# DUF3168 domain-containing protein: minibinder edits at the basic helix and proline-rich loop

The binder covers a surface with two parts: one face of a target helix, lined with lysine, arginine and small residues, and the loop that follows it, rich in proline, valine and more basic residues. A good partner needs acids for the positive charges and well-fitted nonpolar side chains for the prolines and valines. The target is a DUF3168 domain-containing protein, and the binder is a 78-residue minibinder.

Every structure and outcome on this page is a computed prediction, and none has been tested at the bench.

Target sequence: MKIKDIRAALTALVREIAPRAPVVKTDARKPVPRPSFRIDVLPVGGGAACGGAREREVDVDIWYYPKDTDHPRDECDAVADKLLAALDGGFEAGGIWLPLDEDASCDTSQDVLACQFSVSWVETAAEEGEPMEELIYNGEELTT

Starting binder sequence: GLYEFLLLDLEIALELAQQQGDTENAKIYADLLAEAKAAIANGEDEEEVAKKYYKKAFPVADEDPEFIYWYGVEVYLN

Here is the predicted structure of the unmutated complex.
């Protein structure tokens, strides 16, 4: 499982609920187009375990920037309803099912949709093809 | 399906390139959009056209500074 697998799954999920809203890149310097989504997948420090198992966790922020800047909340509420329904029970990424760690938190009160949740999974050292490295608790580098 | 998202991604990229004054990429996206529609009009399969044109668009989409994540690149090619 890679961060890109989670981003790809969530990209498909949001594009199917609002097909005309592109998913913008996190580091874009220009104003976001409207409508659009932004998806931030942020790795959290993972716990290592003896026996070749490793727990991984990411925090997810999904932003929706509405097309209607005069009355944005009704549009954001409609997208929030669809997004919460699509996330209900979790989603599949990288060939595994990811239930949400807790219910997603959505806020539409600031004229954008802001939705937050976390997912966790367990990896084995053999799955990555680097069994010795995954058994060593040496502080694996996490990239953002 | 995938062809519907190809058309949406190309239309969005074309619109963004036009808004940015990027006439070079706007022409590329407009040409790809027209070619994909012509292939369908000539009886080619929608899924195969979508796969073909996502592959053609990928080098441009990867280097365009006004980048979006393309549906077919993220969920199909990657």
């Amino acid at each position: 499982m890679k961060i890109k697998d989670i981003r790809a799954a969530l990209t498909a999920l949001v594009r199917e609920i609002a097909p005309r809203a592109p998913v913008v890149k996190t580091d874009a310097r220009k104003p976001v187009p409207r409508p659009s989504f932004r998806i931030d997948v942020l790795p959290v420090g993972g716990g290592a375990a003896c026996g070749g198992a490793r727990e991984r966790e990411v925090d997810v922020d999904i932003w929706y920037y509405p097309k209607d800047t005069d009355h944005p909340r009704d549009e954001c509420d409609a997208v929030a309803d669809k997004l919460l329904a699509a996330l209900d029970g979790g989603f599949e990424a990288g060939g595994i099912w990811l239930p949400l760690d807790e219910d997603a938190s959505c806020d539409t009160s600031q004229d954008v949709l802001a939705c937050q949740f976390s997912v966790s999974w367990v990896e084995t050292a053999a799955e990555e093809g680097e069994p010795m490295e995954e058994l060593i608790y040496n502080g694996e580098e996490l990239t953002t | 399906g995938l062809y519907e998202f190809l058309l949406l991604d190309l239309e969005i990229a074309l619109e963004l390139a036009q808004q940015q004054g990027d006439t070079e990429n706007a022409k590329i996206y407009a040409d790809l959009l027209a070619e994909a529609k012509a292939a369908i009009a000539n009886g080619e399969d929608e899924e195969e056209v979508a796969k073909k044109y996502y592959k053609k668009a990928f080098p441009v989409a990867d280097e365009d500074p006004e980048f979006i994540y393309w549906y077919g690149v993220e969920v199909y090619l990657n």

In the starting design, the binder's helix 1 lies along the target loop: F5 touches R15, E16 and P19, L8 touches P19 and R20, I12 sits on P22, L16 on P33 and Q20 on K30, while D9 forms a salt bridge with R15. The binder's loop at 66–69 runs beside target residues 22–30. E66 pairs with K30, F67 and Y69 make backbone hydrogen bonds with K25 and V23, and I68 covers P22, V23 and V24. Y69 also lies against R7, V23, V24 and K25. On helix 4, Y71, E74 and V75 face the target helix.

Each variant is compared with the incumbent, the best design so far, and replaces it only if predicted to be better.

## Q20E and F67S

Tagged Q20E and F67S, the binder is now predicted to bind the target far less readily, so the incumbent stays. Q20 rests on the target's K30 and F67 bonds to K25 through its backbone, but the variant has no reliably placed interface in which to see either replacement. An acid near K30 should suit the charge, so the loss of aromatic bulk at 67 is the more plausible problem, though the pair can't be separated.

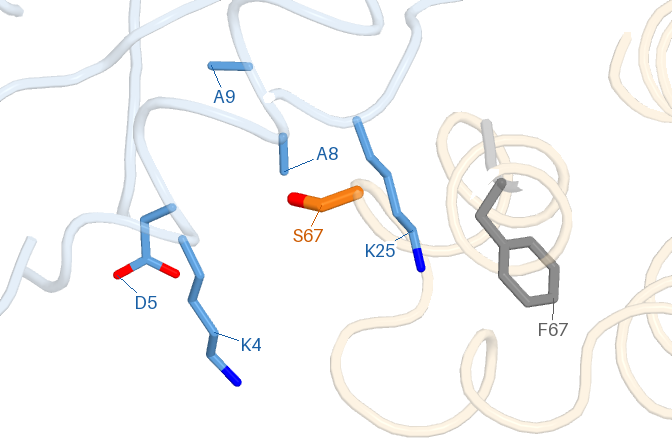
F67S in close-up on the earlier design's pose, near target residues A8 and K25, with the old side chain gray, the new one orange and the target blue. Only one of the repeated predictions is pictured each time, with dashes for its possible hydrogen bonds; a bond that most other predictions lack is treated as absent in the text.

## I68P and Y71F

What is modeled in this case is I68P with Y71F, and the pair appears to impair binding severely; the incumbent is kept. I68 covers the target's P22, V23 and V24, while Y71 lies on A12 and R15 and hydrogen-bonds to E16. The prediction gives no dependable position for P68 or F71. Phenylalanine keeps the ring but lacks the hydroxyl needed for the bond to E16, which may contribute.

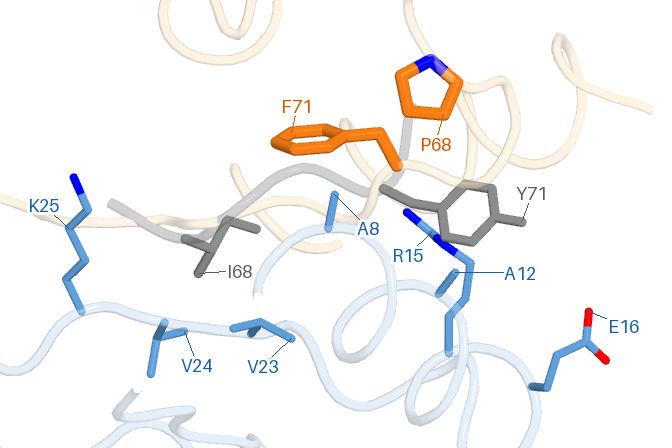
Y71F and I68P in close-up, near target residues A12, R15, E16, V23 and V24.

## I12D and Y71F

Judged against the running best, I12D with Y71F is predicted to confer strongly diminished binding, and the incumbent holds. I12 is a helix 1 residue seated on the target's P22, and Y71 makes the same contacts as before. Neither new side chain can be placed with confidence. Aspartate is probably a poor substitute on P22, where a nonpolar side chain sat, but Y71F is here too and the blame can't be divided.

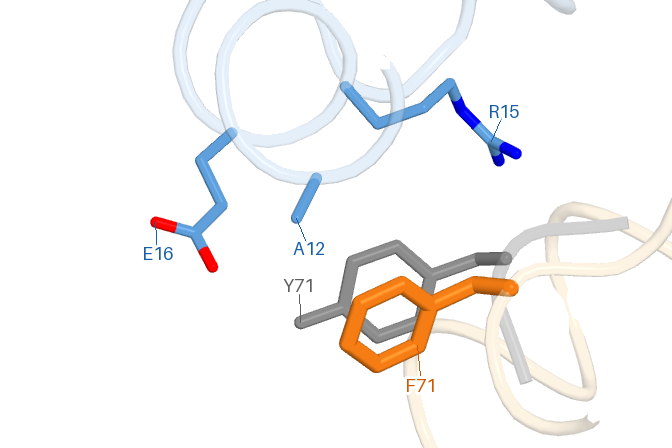
Y71F in close-up on the earlier design's pose, near target residues A12, R15 and E16.

## F67G and Y69V

The F67G and Y69V variant — drop; it is predicted to bind the target far worse, and the incumbent remains. Both edits fall in the loop whose backbone bonds to the target's K25 and V23. Y69 also spreads over R7, V23, V24 and K25. No trustworthy interface comes out for the variant. Valine is much smaller than tyrosine and has no ring, so it likely can't cover all four residues, while glycine removes the side chain at 67 altogether.

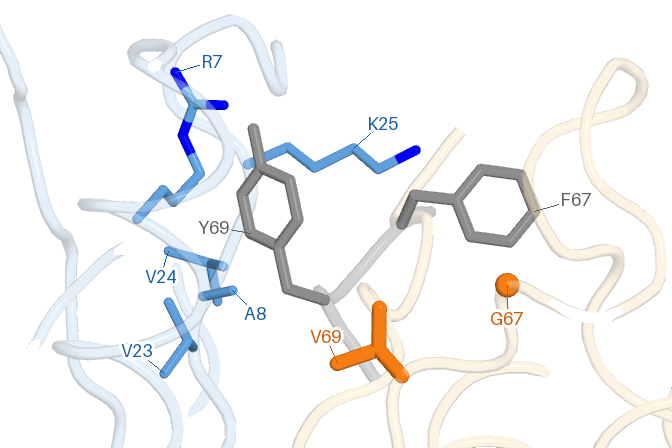
Y69V and F67G in close-up on the earlier design's pose, near target residues R7, V23, V24 and K25.

## E66K and E74D

Tagged E66K and E74D, the binder is now expected to bind the target far less readily, and the incumbent is unchanged. E66 forms a salt bridge with the target's K30; K66 keeps no lasting contact. On helix 4, E74 rests on A8 and T11, whereas the shorter D74 only grazes A8. Placing lysine opposite lysine probably brings repulsion, but the variant doesn't isolate that from the change at 74.

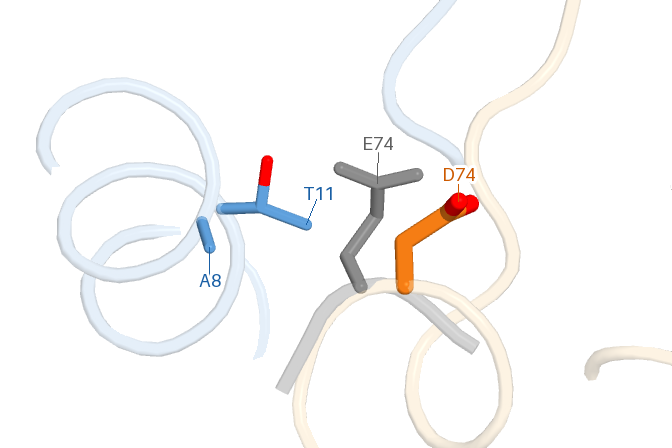
E74D in close-up, near target residues A8 and T11.

## I12V and L16M

What is modeled in this case is I12V with L16M, and it appears to impair binding to the target, though less drastically than a collapse of the interface would; the incumbent stays. V12 touches R20 as well as P22, and M16 reaches P22 as well as P33. The binder shifts, E11 gains a salt bridge with R20, and Q19 and Q20 gain hydrogen bonds to the backbone of R34 and P31. Against that, F5 loses R15, E16 and P19. That loss may outweigh the gains, but the contacts alone don't settle it.

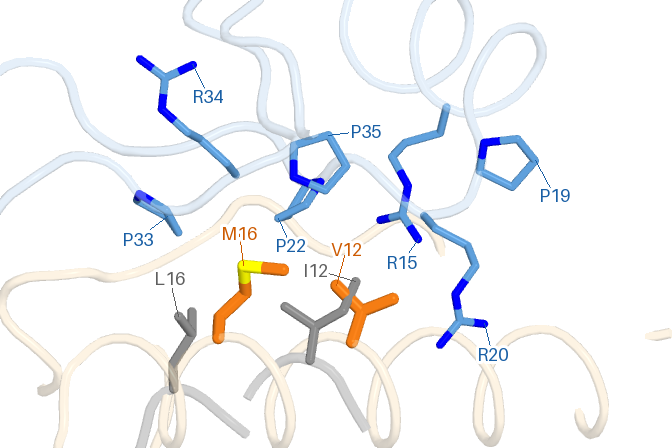
I12V and L16M in close-up, near target residues P19, R20, P22 and P33.

## E66Y and F67Y

Judged against the running best, E66Y with F67Y is predicted to confer improved binding, and both edits carry forward in the new incumbent. Y66 gives up the salt bridge with the target's K30 and finds no steady contact of its own. Y67 keeps the backbone hydrogen bond with K25 and adds packing on A28, while the backbone of P65 now bonds to K30. There are costs: L16 loosens from P33 and E74 from A8 and T11. The extra contact at A28 may help, but neither tyrosine can take the credit alone.

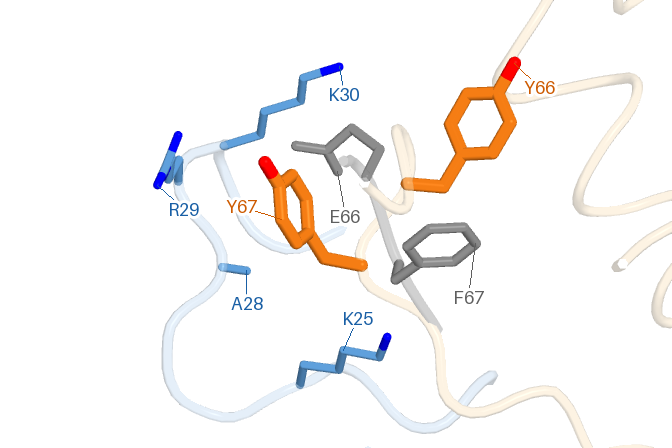
F67Y and E66Y in close-up, near target residues K25, A28 and K30.

## L16F and E74D

The L16F and E74D variant — drop; it is predicted to bind the target far worse, so the incumbent with both tyrosines stays. F16 gains packing on the target's P31, V32 and P33, where L16 made only light contact with P33. D74 merely brushes K25, while E74 lightly touched R7, A8 and T11. The pose moves, and the binder loses D64's salt bridge with K25, P65's backbone bond to K30 and I68's contact with V24. The bulkier ring may gain its contacts at the expense of the loop.

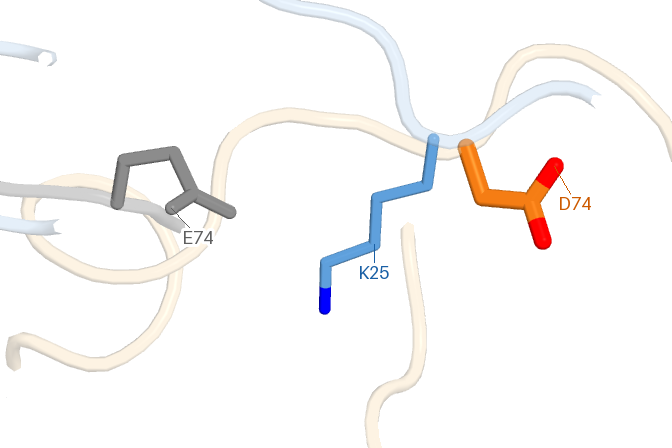
E74D in close-up, with the old binder laid onto the new pose, near target residue K25.

## F5P and Q20N

Tagged F5P and Q20N, the binder is now predicted to bind the target more readily, and both edits join the incumbent. P5 gives up most of what F5 touched, keeping only a light contact with the target's R15. N20 has no steady partner, but Q20 had only a faint one in K30. Meanwhile L8 settles on R15 and R20, and E11 forms a salt bridge with R20, though D64 loses its own with K25. The new acid–arginine pair may offset the lost aromatic packing; which edit brings it about is unresolved.

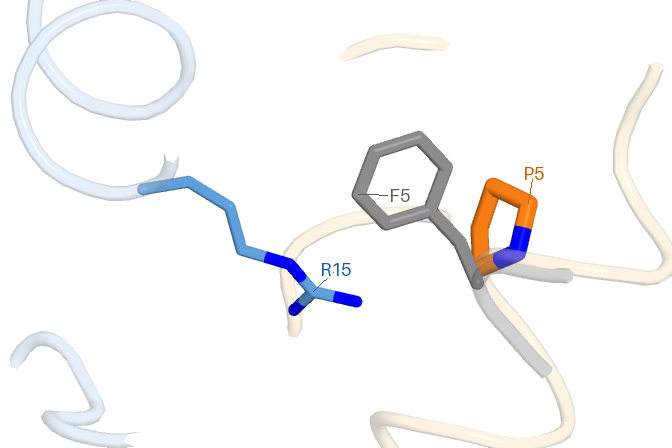
F5P in close-up, with the old binder laid onto the new pose, near target residue R15.

## E11P and I12M

What is modeled in this case is E11P with I12M, and it appears to impair binding to the target severely; the incumbent is retained. E11 pairs with the target's R20, and I12 sits on R20 and P22. The model finds no convincing placement for the variant. Proline can't replace glutamate's negative charge, a likely loss beside R20, although I12M may also matter.

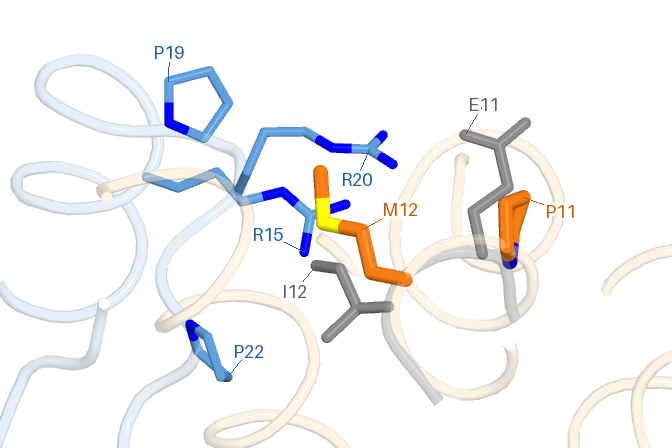
I12M and E11P in close-up on the earlier design's pose, near target residues R20 and P22.

## E11L and N78G

Judged against the running best, E11L with N78G is predicted to confer greatly diminished binding, and the incumbent stands. L11 has no charge with which to hold the target's R20. N78, at the end of the chain, makes only slight contact with K4, so the lost salt bridge is the likelier cause. With no firm interface predicted, that remains an inference.

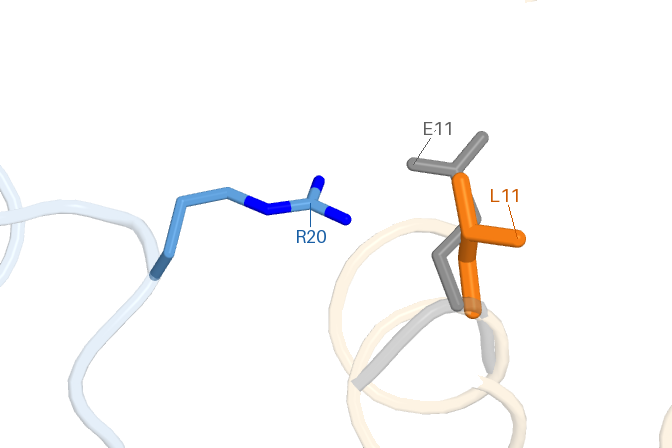
E11L in close-up on the earlier design's pose, near target residue R20.

## Q19W and Y67D

The Q19W and Y67D variant — drop; the prediction is much worse binding, and the incumbent remains. Q19 lightly touches the target's R34, while Y67 lies on K30 and shares a backbone hydrogen bond with K25. Neither replacement has a believable position. Aspartate's charge should suit the nearby lysines, so the lost aromatic surface seems the more likely cost, with Q19W as a possible contributor.

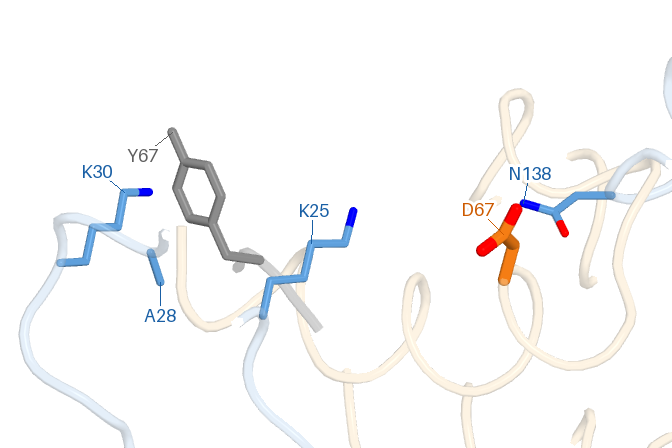
Y67D in close-up on the earlier design's pose, near target residues K25, A28 and K30.

## E11I and I68F

Tagged E11I and I68F, the binder is now predicted to bind the target far less readily, leaving the incumbent in place. I11, another uncharged residue, can't form the salt bridge with the target's R20. I68 sits on P22, and F68 is also nonpolar but larger and flat. The interface isn't resolved, so the change in charge and the change in shape both remain candidates.

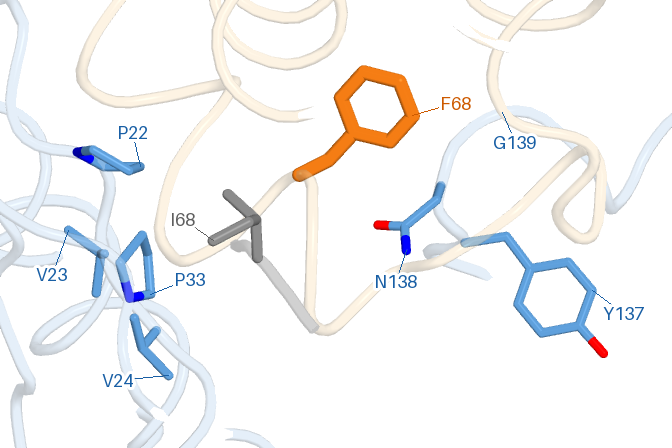
I68F in close-up on the earlier design's pose, near target residues P22, V23 and V24.

## P65A and I68Q

What is modeled in this case is P65A with I68Q, and it appears to impair binding to the target badly; the incumbent is kept. P65 bonds to the target's K30 through its backbone, which alanine also has, so that bond isn't ruled out by the edit itself. Glutamine puts a polar group where isoleucine met P22, a plausible penalty. No settled pose is available to confirm it.

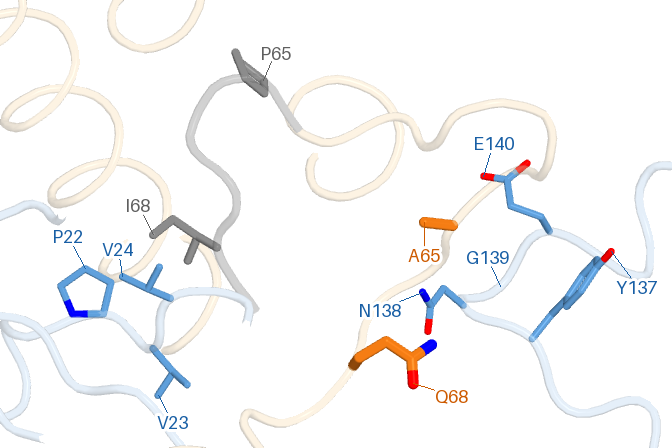
I68Q and P65A in close-up on the earlier design's pose, near target residues P22, V23 and V24.

## Q19N and A61H

Judged against the running best, Q19N with A61H is predicted to confer strongly diminished binding, and the incumbent stays. N19 loses the faint touch on the target's R34, and H61 loses the backbone hydrogen bond that A61 makes to K25. I68 gains contact with V23, which evidently isn't enough in the prediction. Histidine is much larger than alanine and may disturb the loop.

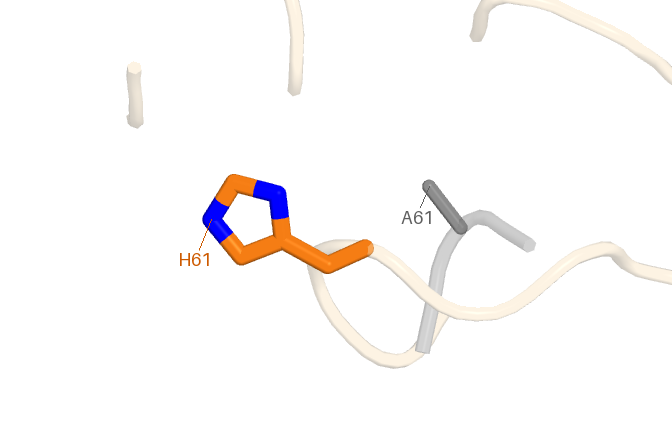
A61H in close-up, with the old binder laid onto the new pose and no target residue close enough to be drawn.

## Y69T and Y71L

The Y69T and Y71L variant — drop; it is predicted to bind the target far worse, and the incumbent holds. Y69 covers the target's R7, V23, V24 and K25, and Y71 lies on T11, A12 and R15. The variant yields no dependable interface. Both edits remove an aromatic ring, and the smaller side chains probably leave much of that surface uncovered.

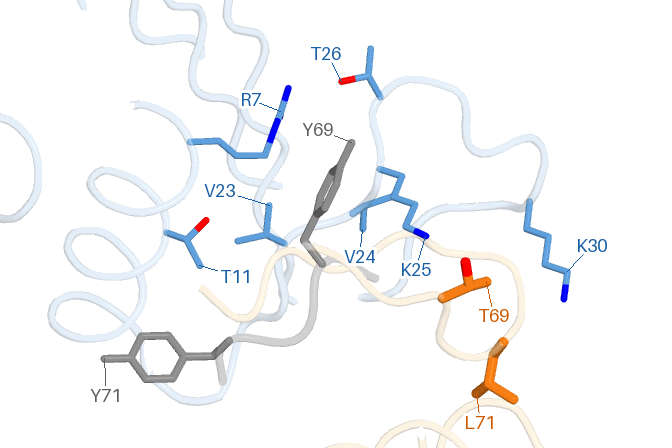
Y69T and Y71L in close-up on the earlier design's pose, near target residues R7, T11, V23, V24 and K25.

## E15Q and I68M

Tagged E15Q and I68M, the binder is now expected to bind the target far less readily, so the incumbent is unchanged. E15 forms a salt bridge with the target's R20, and I68 still sits on P22. Glutamine is close to glutamate in size but has no charge, so losing that pairing is a reasonable suspect. Methionine at 68 is nonpolar but more flexible, and its share can't be separated without a clear pose.

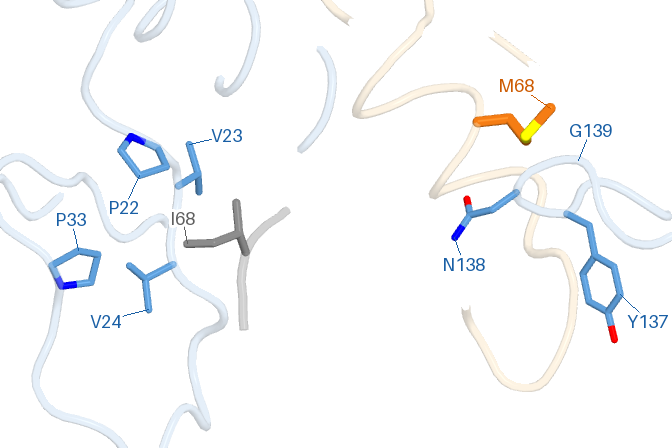
I68M in close-up on the earlier design's pose, near target residues P22, V23 and V24.

## K55S and L77I

What is modeled in this case is K55S with L77I, and it appears to impair binding to the target severely; the incumbent is retained. Neither position has a steady target contact before or after the edit. The pose nevertheless shifts, and L8 loses its packing on the target's P19. That one lost contact hardly explains so large a predicted drop, and the cause stays open.

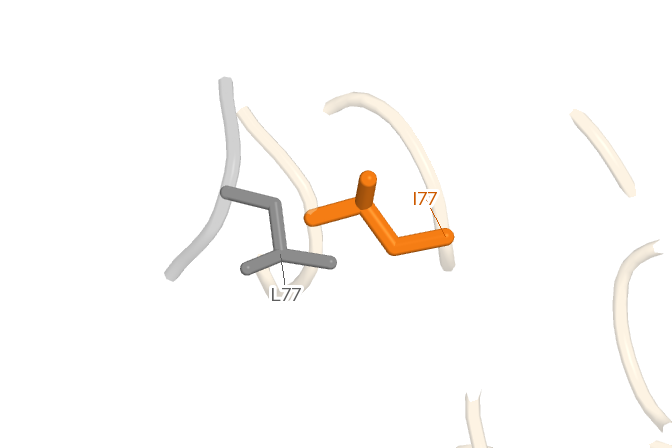
L77I in close-up, with no target residue close enough to be drawn.

## The best design

The overall best is the starting design with F5P, Q20N, E66Y and F67Y. It is predicted to bind far better than the start, with a confidently modeled interface; whether it binds in reality is unknown.

Final binder sequence: GLYEPLLLDLEIALELAQQNGDTENAKIYADLLAEAKAAIANGEDEEEVAKKYYKKAFPVADEDPYYIYWYGVEVYLN

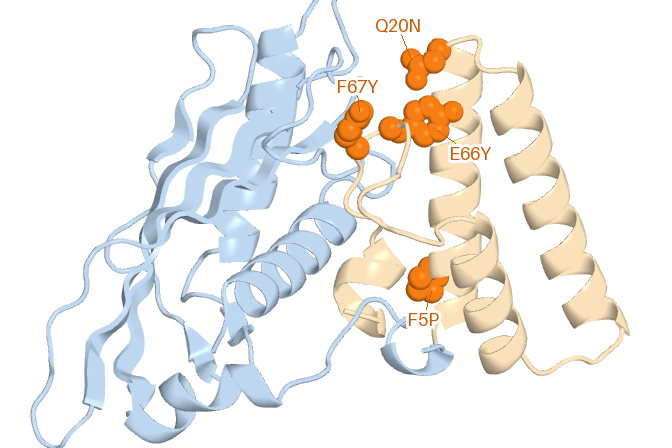
The whole final complex, with the target pale blue, the binder pale orange and the side chains that differ from the start shown as orange spheres.

## What this target wants from a binder

The predictions favor acids on the binder's helix 1 facing the target's arginines: D9 to R15, and E11 and E15 to R20. Every uncharged replacement tried at 11 or 15 is predicted to be far worse, always with a second edit present. Lysine at 66, opposite K30, is best avoided, yet the acid there isn't essential, since E66Y belongs to an improved pair.

Between the acids, nonpolar side chains suit the prolines. I12 and L16 fare better than any replacement tried, and F16 shows that more packing doesn't guarantee a better prediction. F5 appears dispensable once F5P and Q20N come together.

In the binder's loop, the predictions favor tyrosine at 67, with small or acidic replacements doing badly. They also favor isoleucine at 68, where proline, phenylalanine, glutamine and methionine all sit in much weaker variants. Y69 and Y71 look best left as broad aromatic side chains against the target's helix and valines, and Y71's hydroxyl may matter too. E74 seems preferable to the shorter aspartate.

Because all of these edits were made in pairs, each preference is a lead to test singly. K55S with L77I adds a caution: even positions away from the target may not be free to change.